Biochemist: The target is a BFN domain-containing protein from Methanosarcinales: MDEFIPVSVKGVYVINTISGLTPMILITDEERNIMPIYVGMSEGISINLALNNEVTPRPMTHDLMVNAIEGLGARITDVFIDEIHDGTFYARLVLINNGSTLEIDARPSDCISLAIRVNASIMICRSVFESSLITEDELEGMITLDSLL

The starting nanobody, numbered sequentially along its chain, is: QVQLQESGGGLVQAGGSLRLSCTTSGRTSRIYILSWFRQAPGEEREFVGAISWSSGSTYYADSVKGRFTISRDNAKNTFYLQMNSLKTEDTAVYYCAARDMGVRNSSEDDGAYWGQGTQVTVSS

Computed backbone of the complex, before any changes:
Amino acid sequence: MDEFIPVSVKGVYVINTISGLTPMILITDEERNIMPIYVGMSEGISINLALNNEVTPRPMTHDLMVNAIEGLGARITDVFIDEIHDGTFYARLVLINNGSTLEIDARPSDCISLAIRVNASIMICRSVFESSLITEDELEGMITLDSLL
Amino acid sequence: QVQLQESGGGLVQAGGSLRLSCTTSGRTSRIYILSWFRQAPGEEREFVGAISWSSGSTYYADSVKGRFTISRDNAKNTFYLQMNSLKTEDTAVYYCAARDMGVRNSSEDDGAYWGQGTQVTVSS
Repeated sequence: MDEFIPVSVKGVYVINTISGLTPMILITDEERNIMPIYVGMSEGISINLALNNEVTPRPMTHDLMVNAIEGLGARITDVFIDEIHDGTFYARLVLINNGSTLEIDARPSDCISLAIRVNASIMICRSVFESSLITEDELEGMITLDSLL
Repeated sequence: QVQLQESGGGLVQAGGSLRLSCTTSGRTSRIYILSWFRQAPGEEREFVGAISWSSGSTYYADSVKGRFTISRDNAKNTFYLQMNSLKTEDTAVYYCAARDMGVRNSSEDDGAYWGQGTQVTVSS
């Protein structure tokens, strides 16, 4: 039985690897299981700003996207993270506009950044979440993006 | 499959109130949006409002904003449309609809389910 579960963003984290700083978002369920989603630094910064409710002097890309979507009369309702294929997570951004539902294929990082800004629901396929969990030892090797800024 | 049943329609005087119910049954665990639509004779079906099942956020058409409220029953698979300050132009058959989360992203909407409708008539 394929099933979606609600998740939330624990925070934006980084680890220091041979290739340099590797940013990720950590998402968690109601039972405090944790899964990482690797993102680019700019996407990580955008998500971190939204999590902290930080207002920048000029709207950033994700702020502009919310403004454009809402200015056209649509609303972001949900994000689904559906599957993982070759290390890439697939997600859907769900909009409602005058009763019509539109599902847009999108990167999880963009979906999550938008969802935080509008308090939309973030859902993940249970099997994807359970197959991607990290251990407490892995978590100990990560520091928050906030601690670097 | 998902089955939807509306109830609570009827005749009401302008300025009055009416509460519609939509009861869902079947494979409801995958439903993420529940909506109300209405259709008056000779007109296109019109969006009234919706509720996100997981977040509880509500969305309304401009024509009903401030007068209609959508809610859900914590205990059951039922959601409601509370209609206040009714006008004769609110006369229509009201339908509830539900949308399934699906397994993959699809541009085709084969996860939508519709009720049979309930008549609301607002007299002057």

Every structure and binding outcome here is computed, not measured.

The first candidate is p.Arg30Lys in CDR1, where the arginine hydrogen-bonds to the backbone of target Asp2. Is it predicted to be affinity-enhancing, affinity-reducing or neutral?

Structural biologist: Affinity-reducing in the prediction, so the start remains the working design. No reliable pose emerges. Lysine keeps the charge, which suggests that arginine's reach or hydrogen-bonding geometry matters here.

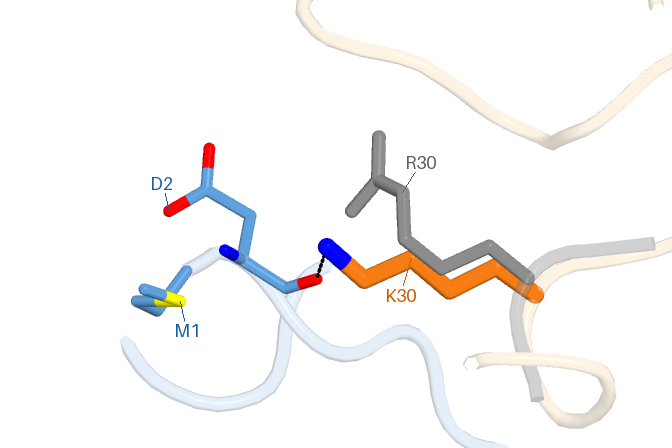
The p.Arg30Lys edit near target Met1 and Asp2, with the old side chain gray, the new one orange and target residues blue. The close-ups each come from a single predicted structure, whose polar contacts are dashed; the text goes by what most predictions agree on, which may be fewer bonds.

Biochemist: In CDR3, Arg99 rests against target Thr101 and forms a salt bridge with target Glu103. Which is expected to bind more strongly, p.Arg99Pro or the working design?

Structural biologist: The working design is predicted to be stronger. The candidate's placement is uncertain, but proline removes a long, basic side chain and constrains the backbone, and either could hurt.

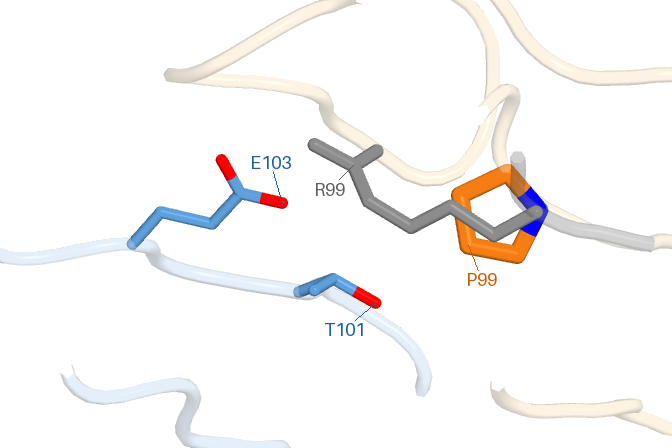
The p.Arg99Pro edit beside target Thr101 and Glu103.

Biochemist: Arg104, also in CDR3, makes a salt bridge with target Glu83. Does p.Arg104Gly strengthen or weaken the modelled complex?

Structural biologist: It is predicted to weaken it, and no dependable structure results. Losing the charge pair is a plausible cause, though glycine might also loosen the loop.

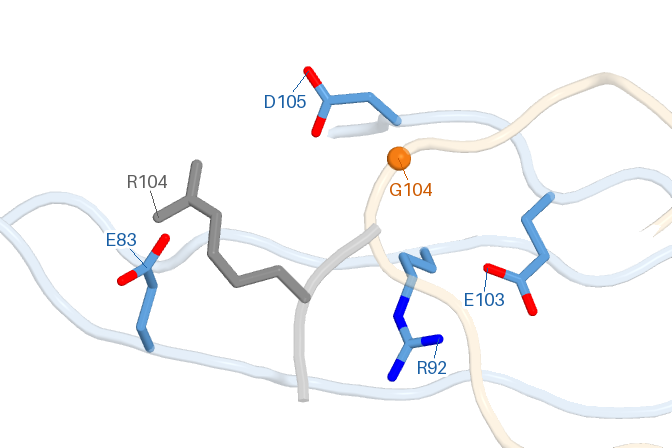
The p.Arg104Gly variant laid onto the earlier pose, with target Glu83, Arg92, Glu103 and Asp105.

Biochemist: Then take p.Arg104Ala, replacing that same partner of target Glu83. Is it a stronger or weaker predicted binder than the working design?

Structural biologist: A weaker one, as computed, again without a trustworthy pose. Alanine is less flexible than glycine, so the missing arginine side chain is the simpler explanation for both results.

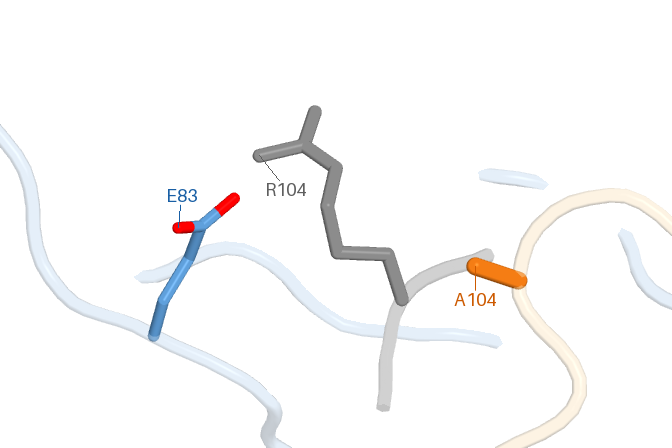
The p.Arg104Ala variant overlaid on the earlier pose beside target Glu83.

Biochemist: Next come p.Tyr32Met, p.Arg99Tyr and p.Arg104Lys together. Tyr32 in CDR1 lies against target Phe80 and Val94 and hydrogen-bonds to target Glu103, while the arginines pair with target Glu103 and Glu83. How would you classify the predicted effect on affinity?

Structural biologist: As affinity-reducing, by the prediction. The new contacts are unresolved. Aromatic packing and charge pairing may both suffer, but I can't blame any single edit.

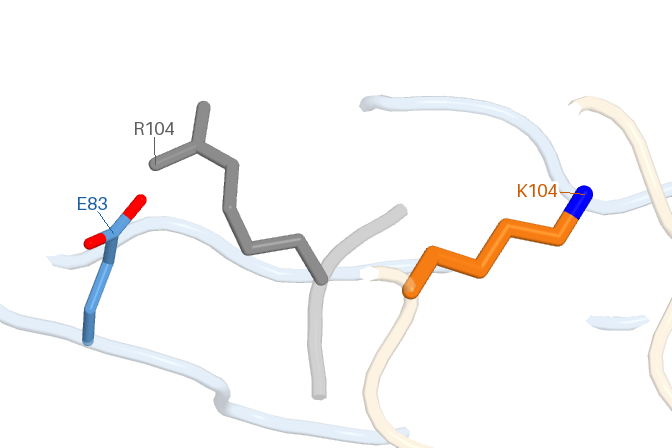
The p.Arg104Lys edit near target Glu83, with the variant laid onto the earlier pose.

Biochemist: Another candidate combines p.Tyr32Ser, p.Ser55Asp and p.Ser106Glu. Besides that tyrosine, it replaces CDR2's Ser55, which grazes target Ser121, and CDR3's Ser106, which grazes target Glu103. How does it rank against the working design?

Structural biologist: The working design is expected to bind more strongly. This candidate can't be placed with confidence. Serine may leave target Phe80 and Val94 uncovered, and the added acids may be repelled by an already acidic surface, but these effects aren't separated.

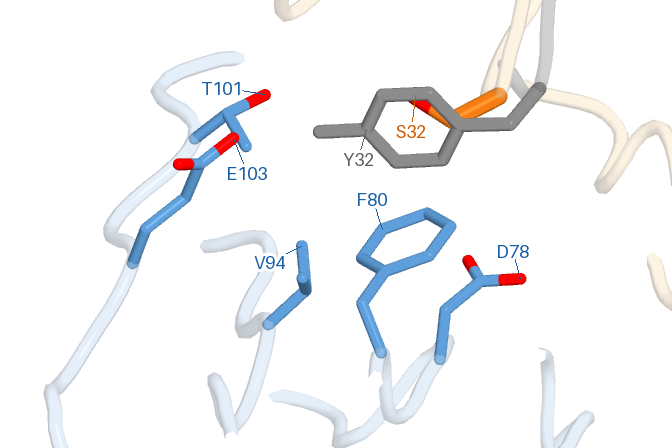
The p.Tyr32Ser edit superimposed on the earlier pose, with target Phe80, Val94 and Glu103.

Biochemist: Met101 in CDR3 nestles against target Phe4 and Phe80, and its backbone hydrogen-bonds to target Arg92. Does p.Met101Trp strengthen or weaken the predicted complex?

Structural biologist: It weakens the modelled complex, and the tryptophan's contacts are unclear. Its rigid, bulky ring may fit those phenylalanines less well than a flexible methionine does.

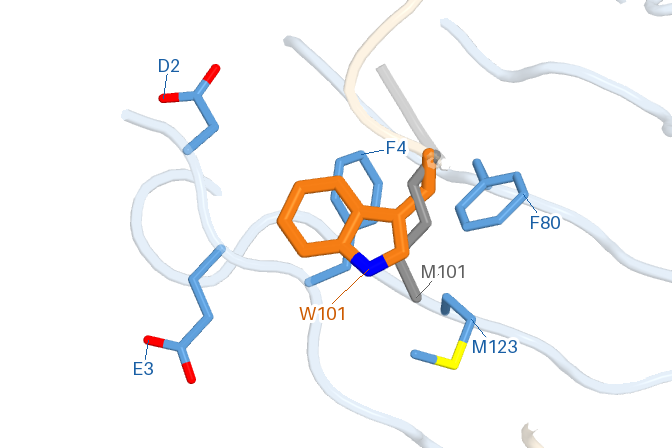
The p.Met101Trp edit among target Phe4, Phe80 and Met123.

Biochemist: Now consider p.Ala50Tyr, p.Tyr59Leu and p.Arg99Leu. In CDR2, Ala50 just brushes target Ile96, and Tyr59 lies across target Arg75, Thr77 and Ile96. Binder Arg99 meets target Thr101 and Glu103. A stronger or weaker predicted binder?

Structural biologist: A weaker one is predicted, with no clear docking arrangement. Crowding at position 50, less surface at 59 or lost charge at 99 could each contribute.

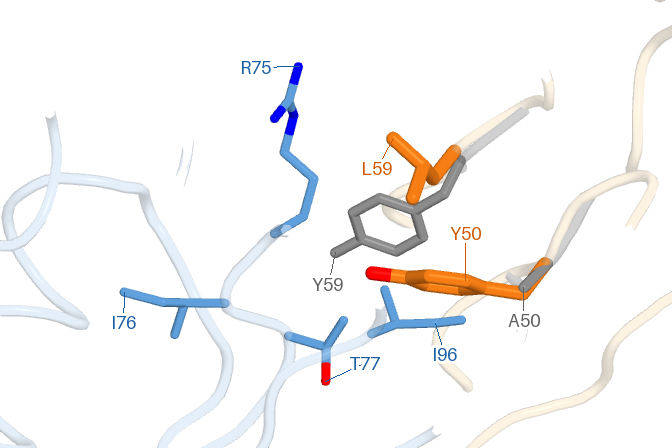
The p.Tyr59Leu and p.Ala50Tyr edits laid onto the earlier pose, with target Arg75, Ile76, Thr77 and Ile96.

Biochemist: CDR3's Asn105 only skims target Arg92, Glu103 and Asp105. Is p.Asn105Gln computed to enhance affinity, reduce it or leave it alone?

Structural biologist: It reduces predicted affinity, so the working design is still the start. There is no credible new pose, and the asparagine's faint contacts don't explain the result.

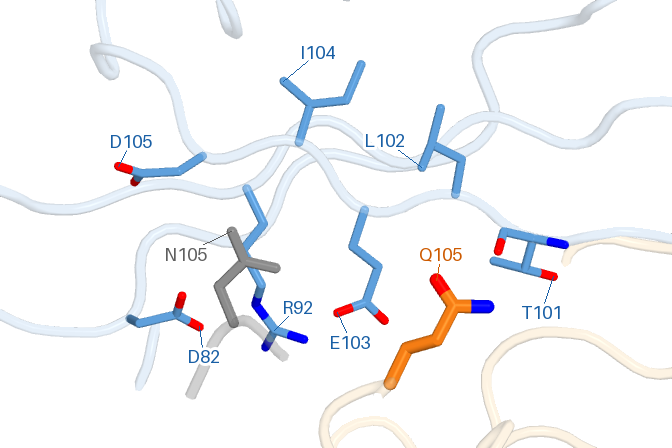
The p.Asn105Gln variant overlaid on the earlier pose near target Arg92, Glu103 and Asp105.

Biochemist: What about p.Asp100Gly, p.Met101Pro and p.Val103Pro, all in CDR3? Asp100 and Val103 have no persistent target contact, while Met101 sits on target Phe4 and Phe80. Which should bind more strongly in the predictions, this candidate or the working design?

Structural biologist: The candidate is predicted to be far stronger, and it becomes the working design with all three edits. Pro101 still meets both phenylalanines but loses the backbone hydrogen bond to target Arg92. Gly100 lightly touches target Glu103, and Pro103 does the same with target Arg92.

Elsewhere, binder Ser29 gains packing against target Glu3 and a backbone-to-backbone hydrogen bond with target Phe4, which binder Arg30 now contacts too. Binder Ser54 loses its hydrogen bond to target Asp78. A reshaped loop may seat the nanobody better, and removing an acid may help, but no edit can take the credit alone.

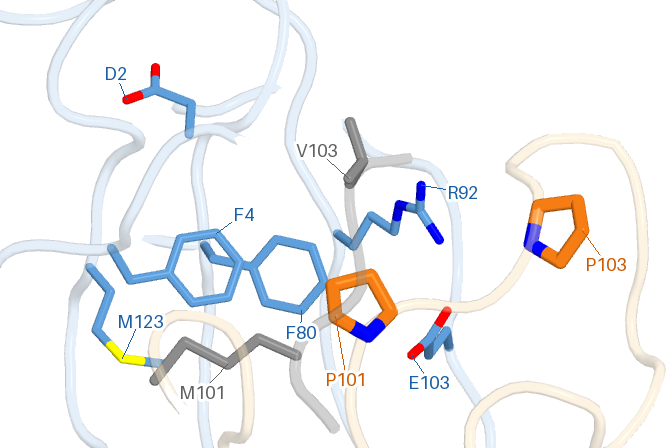
The p.Met101Pro and p.Val103Pro edits with target Phe4, Phe80, Arg92 and Glu103.

Biochemist: Gly111 in CDR3 makes no lasting contact with the target. Does p.Gly111Tyr strengthen or weaken the modelled complex?

Structural biologist: It weakens it greatly in the prediction, leaving the pose uncertain. Contacts don't account for that. Perhaps the loop needs glycine's small size or backbone freedom here.

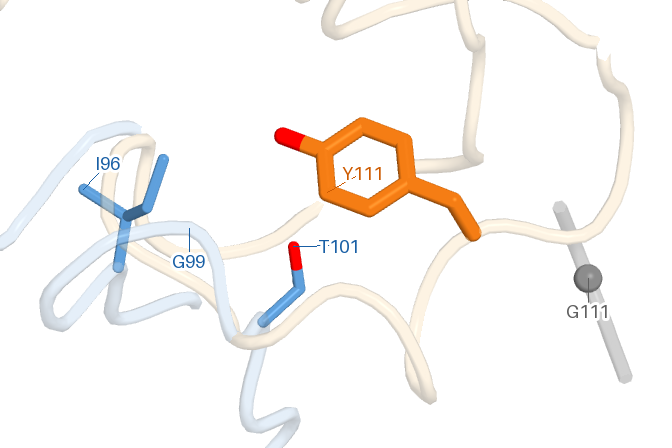
The p.Gly111Tyr variant laid onto the earlier pose, with target Ile96, Gly99 and Thr101.

Biochemist: Binder Arg104 now forms salt bridges with target Asp82, Glu83 and Asp105, and presses against target Glu83 and the like-charged Arg92. Is p.Arg104Tyr a stronger or weaker predicted binder than the working design?

Structural biologist: A far weaker one, as modelled, so arginine stays. The tyrosine can't be reliably located, but a neutral ring cannot replace those salt bridges. Along with the glycine and alanine results, this suggests the acidic cluster needs a positive partner.

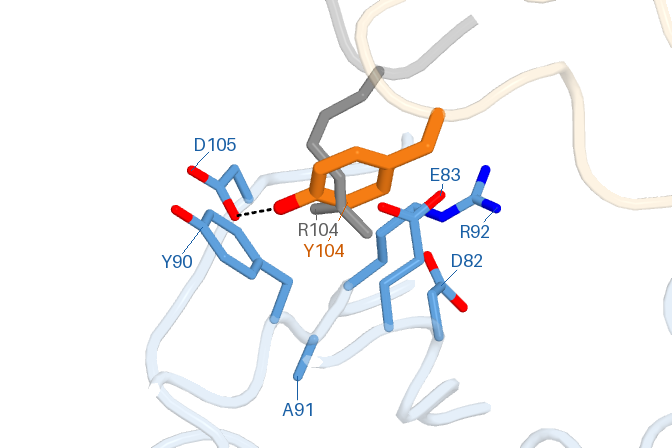
The p.Arg104Tyr edit among target Asp82, Glu83, Arg92 and Asp105.

Biochemist: Binder Pro101 contacts target Phe4 and Phe80. How would you classify p.Pro101Met, which restores the starting residue?

Structural biologist: As affinity-enhancing in the prediction, and it joins the working design. Methionine keeps both phenylalanines and also reaches target Arg92 and Glu103. Binder Ser54 regains its bond to target Asp78, and binder Ile33 replaces framework Phe47 against target Ile96. However, the backbone hydrogen bonds from binder Ser29 to target Phe4 and from binder Gly102 to target Glu103 disappear, and binder Arg30 approaches the like-charged target Arg92.

A long, pliable side chain probably fills this site better than proline or tryptophan. The earlier gain therefore seems to come from p.Asp100Gly, p.Val103Pro or both.

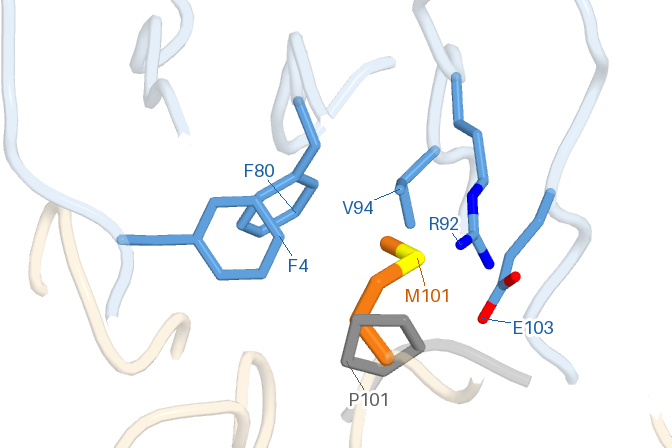
The p.Pro101Met edit with target Phe4, Phe80, Arg92, Val94 and Glu103.

Biochemist: Ser54 in CDR2 hydrogen-bonds to target Asp78 and Ser121 and leans on target Met123. How does p.Ser54Tyr rank against the working design?

Structural biologist: The candidate appears stronger in the prediction and becomes the working design. Tyr54 gives up those hydrogen bonds and lies against target Phe80 and Met123, while binder Arg104 adds packing with target Asp82. Covering that hydrophobic patch probably outweighs the lost polar contacts.

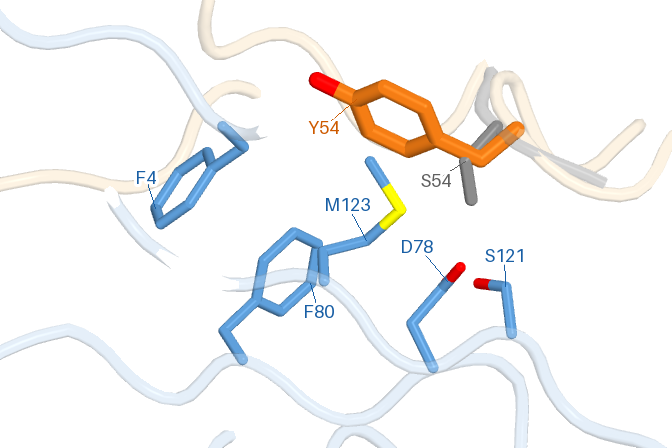
The p.Ser54Tyr edit beside target Asp78, Phe80, Ser121 and Met123.

Biochemist: Binder Arg99 now rests on target Thr101 and hydrogen-bonds to it. Does p.Arg99Lys strengthen or weaken the predicted complex?

Structural biologist: Neither; computed binding is about the same, and the working design keeps arginine. Lysine only brushes target Thr101 and Glu103. Packing is also lost between binder Ile33 and target Thr101, and between binder Arg104 and target Asp82. Those contacts seem dispensable, and unlike proline, another long, basic residue may be enough here.

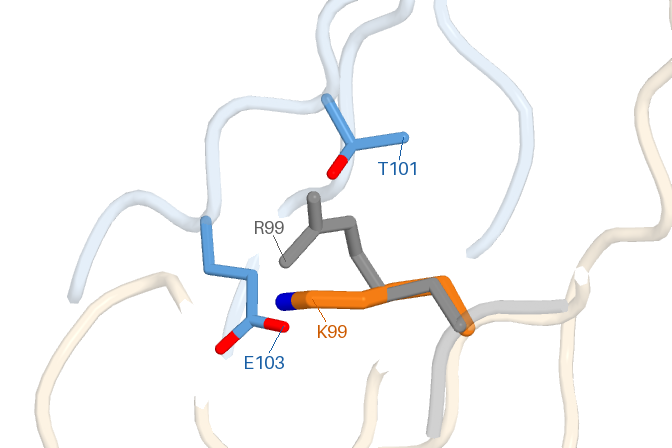
The p.Arg99Lys edit near target Thr101 and Glu103.

Biochemist: Which design comes out best overall?

Structural biologist: The one carrying p.Ser54Tyr, p.Asp100Gly and p.Val103Pro. Its interface is confidently modelled, and it is predicted to bind far better than the start: QVQLQESGGGLVQAGGSLRLSCTTSGRTSRIYILSWFRQAPGEEREFVGAISWYSGSTYYADSVKGRFTISRDNAKNTFYLQMNSLKTEDTAVYYCAARGMGPRNSSEDDGAYWGQGTQVTVSS

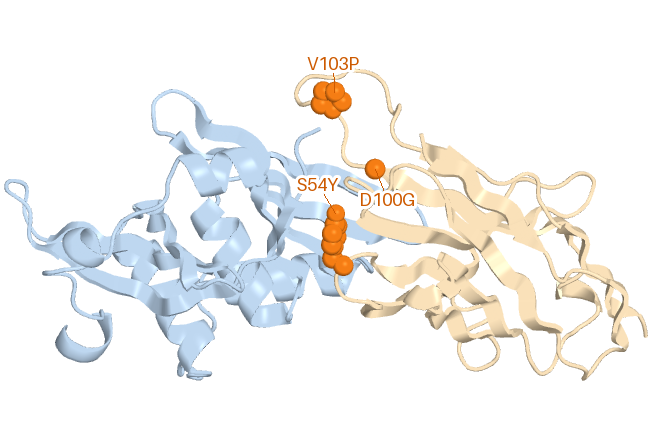
The whole final complex, with the target pale blue, the binder pale orange and side chains that differ from the start as orange spheres.

Biochemist: So what does this target want from a binder?

Structural biologist: The predictions favor hydrophobic cover for its strand residues Phe4, Phe80, Val94 and Met123, supplied by binder tyrosines at 32 and 54 and a flexible methionine at 101. They favor arginine at binder position 104, facing target Asp82, Glu83 and Asp105, and at position 30, reaching the backbone of target Asp2. At binder position 99, either arginine or lysine serves. Binder Tyr59 and Ile33 extend the interface over target Ile96, and framework Phe37 and Phe47 meet the target loop around Gly99, though none of these is tested alone.

In CDR3, the predictions also favor Gly100 and Pro103 taken together, possibly for loop shape. They disfavor removing the charge at 104, or placing lysine at 30, proline at 99 or tryptophan at 101. They also count against glutamine at 105 and tyrosine at 111, so a position with little target contact isn't necessarily free to change.